Antibody Fv variants against a Cupriavidus YCII-related protein

The target is a YCII-related domain-containing protein from Cupriavidus: MPTVIRAYFRTGIAAARLQHRPDHIRHIAAHLPEIVCAGALCDEAQAPRGLFLAVQGDSAQARALIESDPYHRAGLFERVETEPFLQFVPHANPRLLDEELERALQSAAAAAT

The starting Fv, numbered sequentially along each chain, is: VH: QVQLQESGPGLVKPSETLSLTCTVSGFSSDQYQRHWVRQAPGKGLEWLGVIVGLSITKYNTPFTSRLTISVDTSKNQFSLKLSSVTAADTAVYYCARYGRGYKIHWGQGTLVTVSS VL: EIVLTQSPDFQSVTPKEKVTITCRASQSVMQFLHWYQQKPDQSPKLLIKHASTLASGIPSRFSGSGSGTDFTLTINSLEAEDAATYYCQQMGEFPVTFGQGTKLEIK

All structures and binding effects here are model predictions, and experiments might show something different.

The first trial makes light-chain F32N in the starting design, our initial reference. The phenylalanine rests against target H31, E34, A64 and L65. The mutation is predicted to hurt binding and is dropped. The asparagine cannot be placed reliably, but a small amide is probably a poor substitute for a ring spanning four helical residues.

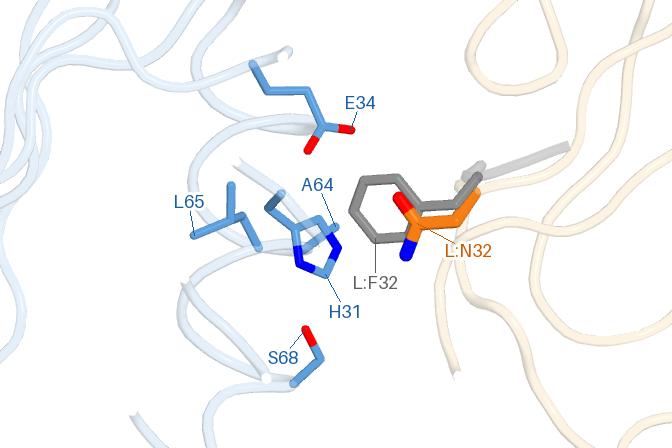
Light-chain F32N with target H31, E34, A64, L65 and S68, showing the old side chain in gray, the new one in orange and the target residues in blue. Dashes in these pictures mark polar contacts in a single prediction; the description keeps to bonds found in a majority of the models.

Heavy-chain K58E reverses the charge of a CDR-H2 residue that has no lasting contact with the target. The variant is modelled as a better binder and becomes the reference. The glutamate forms a salt bridge with target R26, which also gains a hydrogen bond to the backbone of heavy-chain T57. Replacing a like charge near this arginine with an opposite one is the likely benefit.

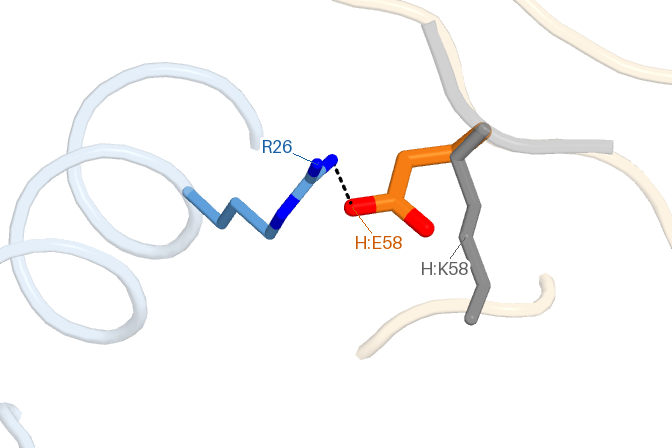
Heavy-chain K58E with target R26.

Heavy-chain Q31M replaces a CDR-H1 glutamine that grazes target L32. It leaves predicted binding essentially as it was and is not kept. Methionine lies more fully against the leucine, but this extra nonpolar contact apparently counts for little.

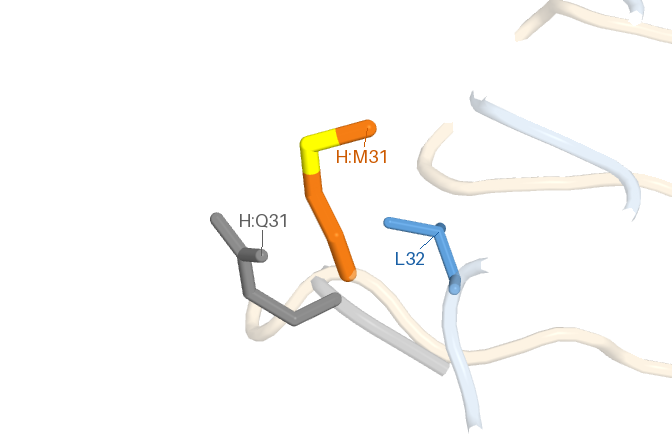
Heavy-chain Q31M with target L32.

Light-chain G92L adds a side chain in CDR-L3, where the reference's glycine only just reaches target H31. It renders the Fv a stronger predicted binder and is carried forward. The leucine's backbone hydrogen-bonds to target H31, while heavy-chain V52 gains contact with target L32 and heavy-chain T57 loses its bond to target R26. Because the leucine acts through its backbone, it may help by steadying a loop that glycine leaves flexible.

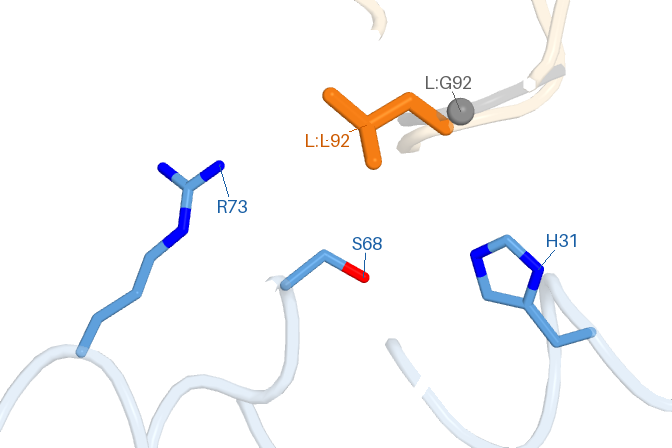
Light-chain G92L with target H31, S68 and R73.

Heavy-chain Q31N shortens the glutamine at the edge of target L32. In terms of predicted binding, this is neither a gain nor a loss, and the reference stands. Asparagine makes the same marginal contact, suggesting again that this position contributes little.

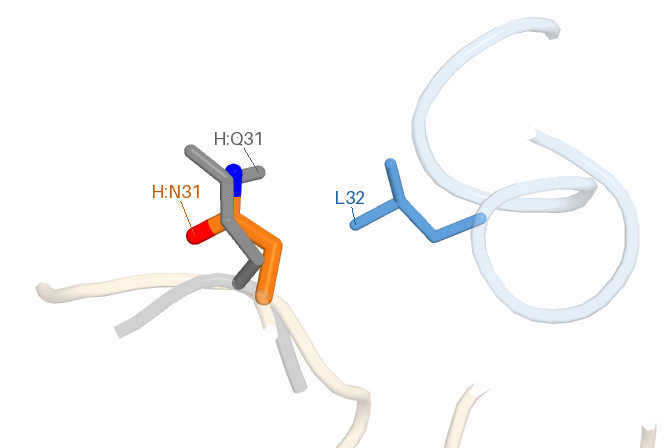
Heavy-chain Q31N with target L32.

Light-chain F94N removes a CDR-L3 ring that lies over target A29 and A30. The mutation hurts computed binding, so phenylalanine stays. Asparagine only brushes target A30, although hydrogen bonds appear from the heavy-chain T57 backbone to target R26 and from heavy-chain Y102 to target E34. These apparently cannot make up for uncovering the alanines, whose small methyl groups offer a good seat for a broad ring.

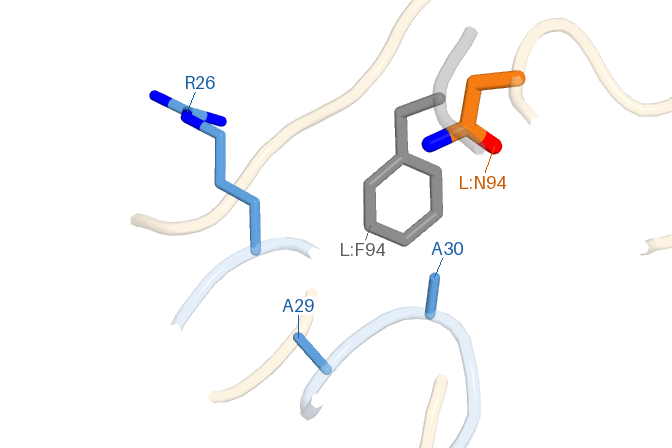
Light-chain F94N with target R26, A29 and A30.

Light-chain M30T changes a CDR-L1 methionine that contacts target A64 and S68. The modelled variant looks like neither a better nor a worse binder than the reference and is set aside. Threonine retains only the alanine contact, so reaching the serine seems dispensable.

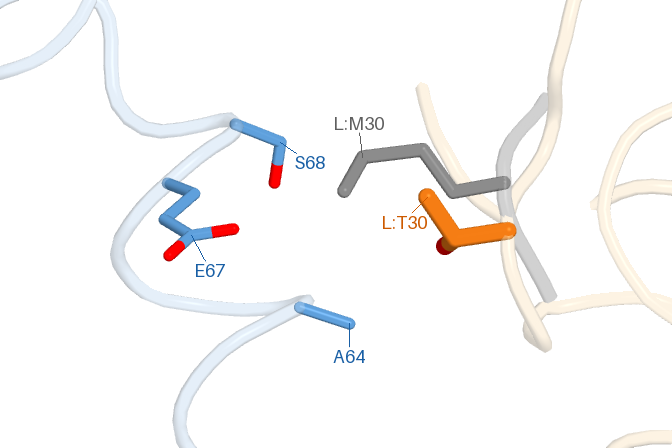
Light-chain M30T with target A64, E67 and S68.

Light-chain L92Q puts a polar side chain on the residue whose backbone bonds to target H31. Its predicted effect is to reduce binding, and leucine is retained. Glutamine makes the same hydrogen bond, so the contacts do not explain the difference. A branched nonpolar side chain may support the loop better.

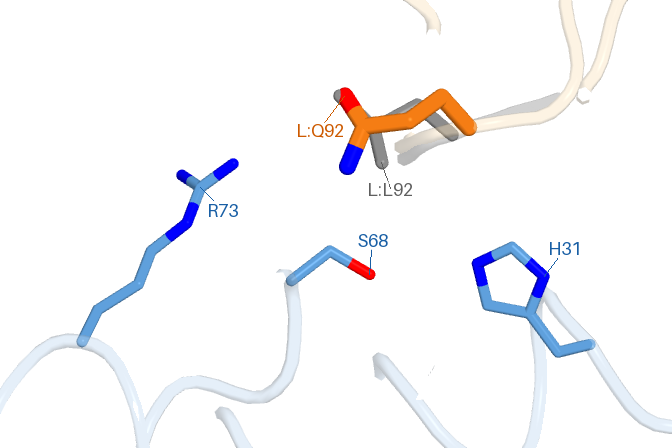
Light-chain L92Q with target H31, S68 and R73.

Light-chain Q31M/L92M/F94V changes three residues together. In the reference, the glutamine touches target Q61 and A64, the leucine's backbone bonds to target H31, and the phenylalanine covers target A29 and A30. The combination renders the Fv a far weaker predicted binder and is discarded. Light-chain M31 meets target A60 and Q61, light-chain M92 trades the hydrogen bond for contact with target S68, and the valine has no stable partner. Heavy-chain T57 regains its backbone bond to target R26. Losing the ring plausibly contributes, as with light-chain F94N, but the effects cannot be separated.

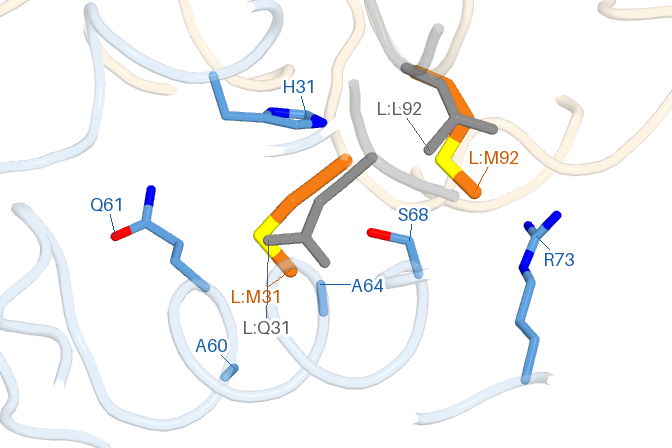
Light-chain Q31M/L92M with target H31, A60, Q61, A64, S68 and R73.

Heavy-chain R34Y replaces a CDR-H1 arginine that makes no consistent target contact. In terms of predicted binding, it is an improvement, and the variant becomes the reference. Tyrosine does not engage the target either, but heavy-chain R100 now lies against target V36 and hydrogen-bonds to its backbone. The benefit is probably indirect, perhaps through a shift in CDR-H3.

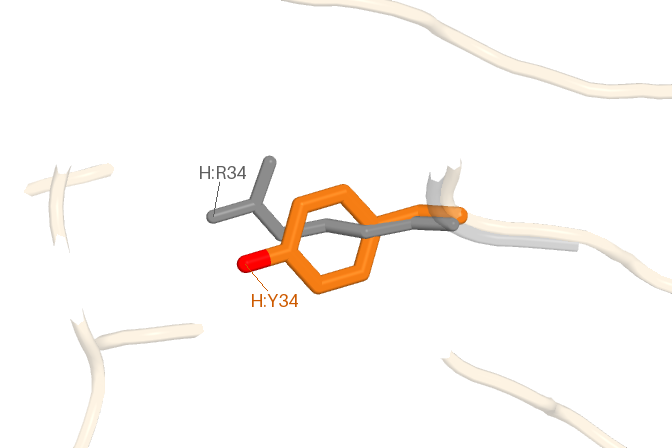
Heavy-chain R34Y, with no target residue near enough to be shown.

Light-chain Q31T shortens a CDR-L1 glutamine that now only skims target A60 and A64. The mutation neither helps nor hurts computed binding and is not adopted. Threonine keeps just a faint contact with target A64, so little seems to be lost or added.

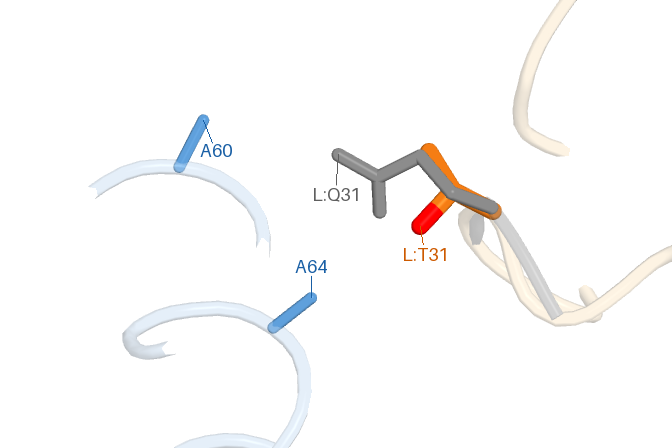
Light-chain Q31T with target A60 and A64.

Heavy-chain R100Y replaces the CDR-H3 arginine that bonds to the backbone of target I35 and V36 and leans on target V36 and Q56. The modelled variant looks about as good a binder as the reference, which is unchanged. Tyrosine gives up the hydrogen bonds but spreads across target E34, I35, V36 and Q56. Broader packing may offset the lost polar interactions.

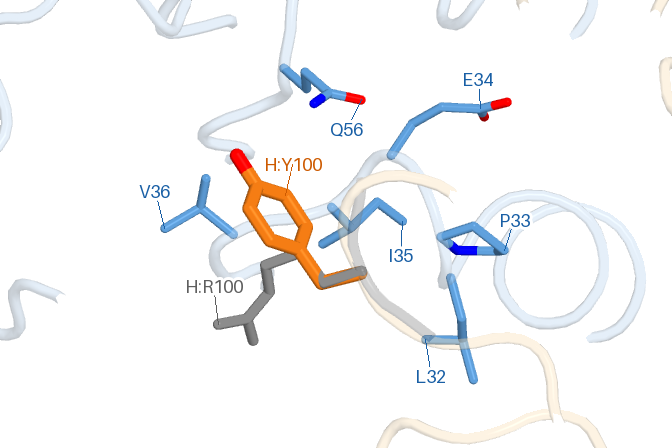
Heavy-chain R100Y with target L32, P33, E34, I35, V36 and Q56.

The next trial combines heavy-chain G101N with light-chain M30S/Q31I. The glycine's backbone bonds to target Q56 and to the backbone of target P33, the methionine contacts target A64, and the glutamine grazes target A60 and A64. Together the mutations boost predicted binding, and all three enter the reference. Asparagine keeps the bond to target P33 and rests against target Q56, serine brushes target A64 and S68, and isoleucine settles onto target Q61 and A64. Heavy-chain R100 loses its bond to target I35 and its contact with target Q56. Packing by isoleucine or asparagine could explain the gain, but no mutation here is tested alone.

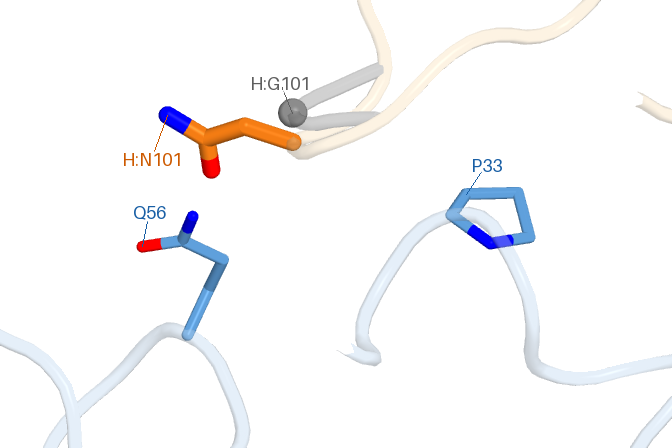
Heavy-chain G101N with target P33 and Q56.

Light-chain M91W enlarges a CDR-L3 residue in slight contact with target A30 and H31. It is predicted to render the Fv far less potent at binding and is rejected. Tryptophan touches the same residues just as lightly, so target contacts do not account for the loss. Its rigid bulk may disturb the surrounding antibody loops.

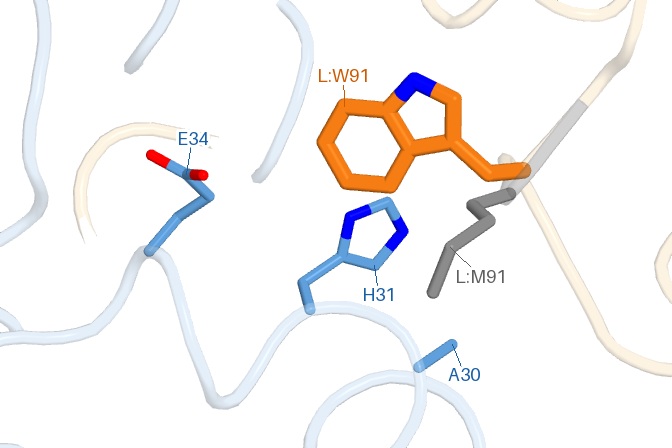
Light-chain M91W with target A30, H31 and E34.

Heavy-chain V52F alters a CDR-H2 valine seated against target A29 and L32. For predicted binding, this is a step backward, and valine stays. Phenylalanine meets the same two residues, and heavy-chain Q33 gains contact with target L32. No lost contact explains the result, though the ring may fit awkwardly where a compact side chain suffices.

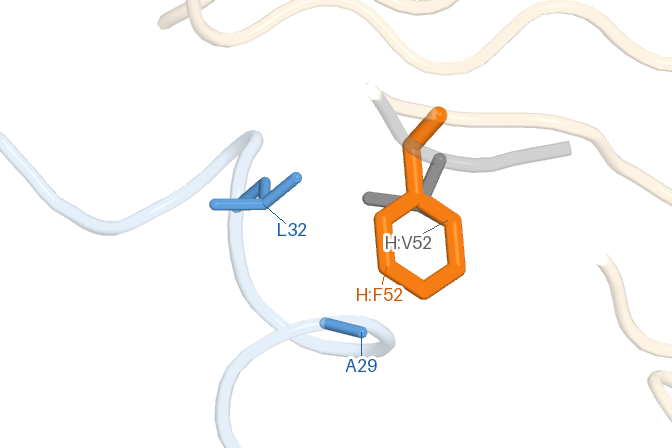
Heavy-chain V52F with target A29 and L32.

Heavy-chain Q33M/V52W is tried with light-chain S30L. The glutamine hydrogen-bonds to the backbone of target A29 and A30 and touches target P33, the valine contacts target A29 and L32, and the serine skims target A64 and S68. The set hurts computed binding severely and is dropped. Methionine lies against target L32 and P33 without those hydrogen bonds, tryptophan keeps the valine's partners, and leucine contacts target A64. The lost bonds and another bulky ring at heavy-chain position 52 are both plausible causes, though their shares are unknown.

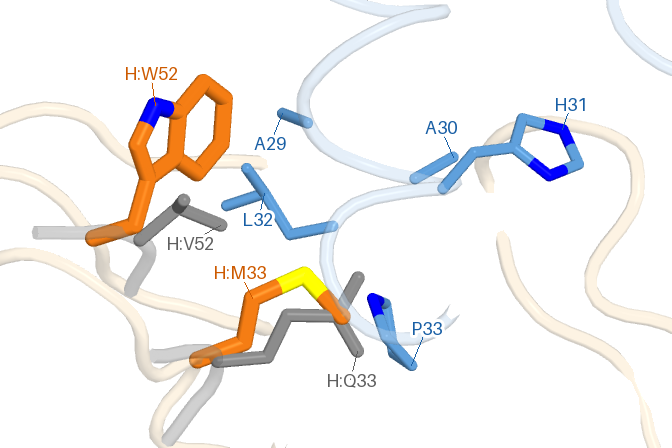
Heavy-chain Q33M/V52W with target A29, A30, H31, L32 and P33.

Light-chain L92I moves the side-chain branch of the leucine whose backbone bonds to target H31. It leaves predicted binding much as it was, so the reference keeps leucine. Isoleucine preserves the bond and adds contact with target S68, and either branched nonpolar residue seems to serve the loop.

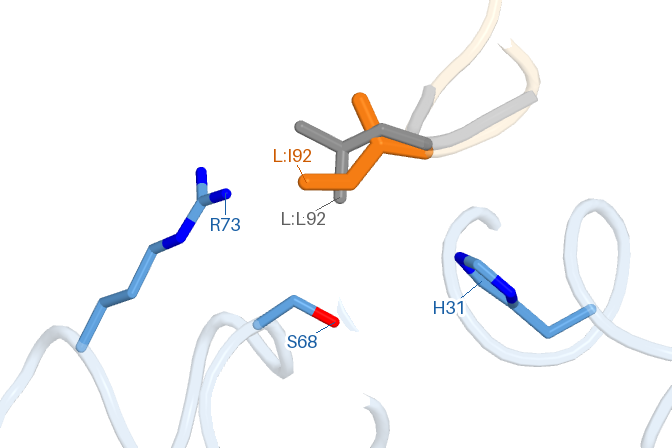
Light-chain L92I with target H31, S68 and R73.

The best design overall carries heavy-chain R34Y/K58E/G101N and light-chain M30S/Q31I/G92L. It is predicted to bind far better than the starting Fv, and its interface is modelled with confidence.

Its sequence is: VH: QVQLQESGPGLVKPSETLSLTCTVSGFSSDQYQYHWVRQAPGKGLEWLGVIVGLSITEYNTPFTSRLTISVDTSKNQFSLKLSSVTAADTAVYYCARYGRNYKIHWGQGTLVTVSS VL: EIVLTQSPDFQSVTPKEKVTITCRASQSVSIFLHWYQQKPDQSPKLLIKHASTLASGIPSRFSGSGSGTDFTLTINSLEAEDAATYYCQQMLEFPVTFGQGTKLEIK

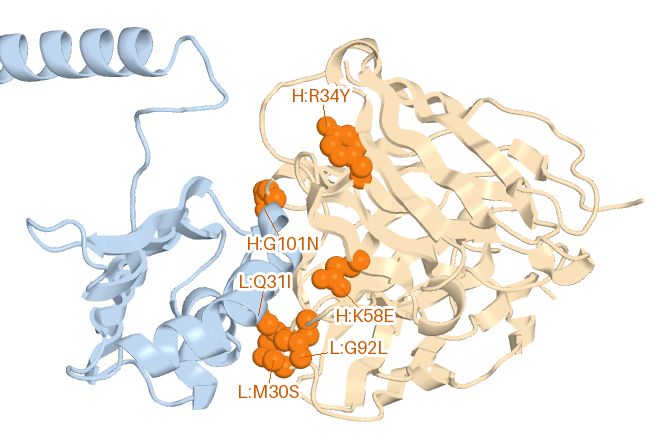
The whole final complex, with the target in pale blue, the Fv in pale orange and the side chains that differ from the start as orange spheres.

Against this target, the predictions favor nonpolar cover for the helical surface, supported by a few well-placed polar groups. Aromatic rings suit light-chain position 32, over target H31, A64 and L65, and light-chain position 94, over target A29 and A30. A compact valine suits heavy-chain position 52, and an acidic residue at heavy-chain position 58 complements target R26. Light-chain position 92 does best with leucine or isoleucine. Heavy-chain Y34 seems to help indirectly, while heavy-chain N101 and light-chain S30 and I31 are supported only as a group. The modelled interface also includes hydrogen bonds from heavy-chain Q33 to the target backbone, and to target E34 from heavy-chain Y102 and light-chain H50, two residues that no trial varies.

Predicted binding tolerates the single mutations tried at heavy-chain positions 31 and 100 and light-chain positions 30 and 31. The predictions disfavor trading either light-chain phenylalanine at the interface for a small polar residue, placing glycine or glutamine at light-chain position 92, and adding a bulky ring at heavy-chain position 52 or light-chain position 91.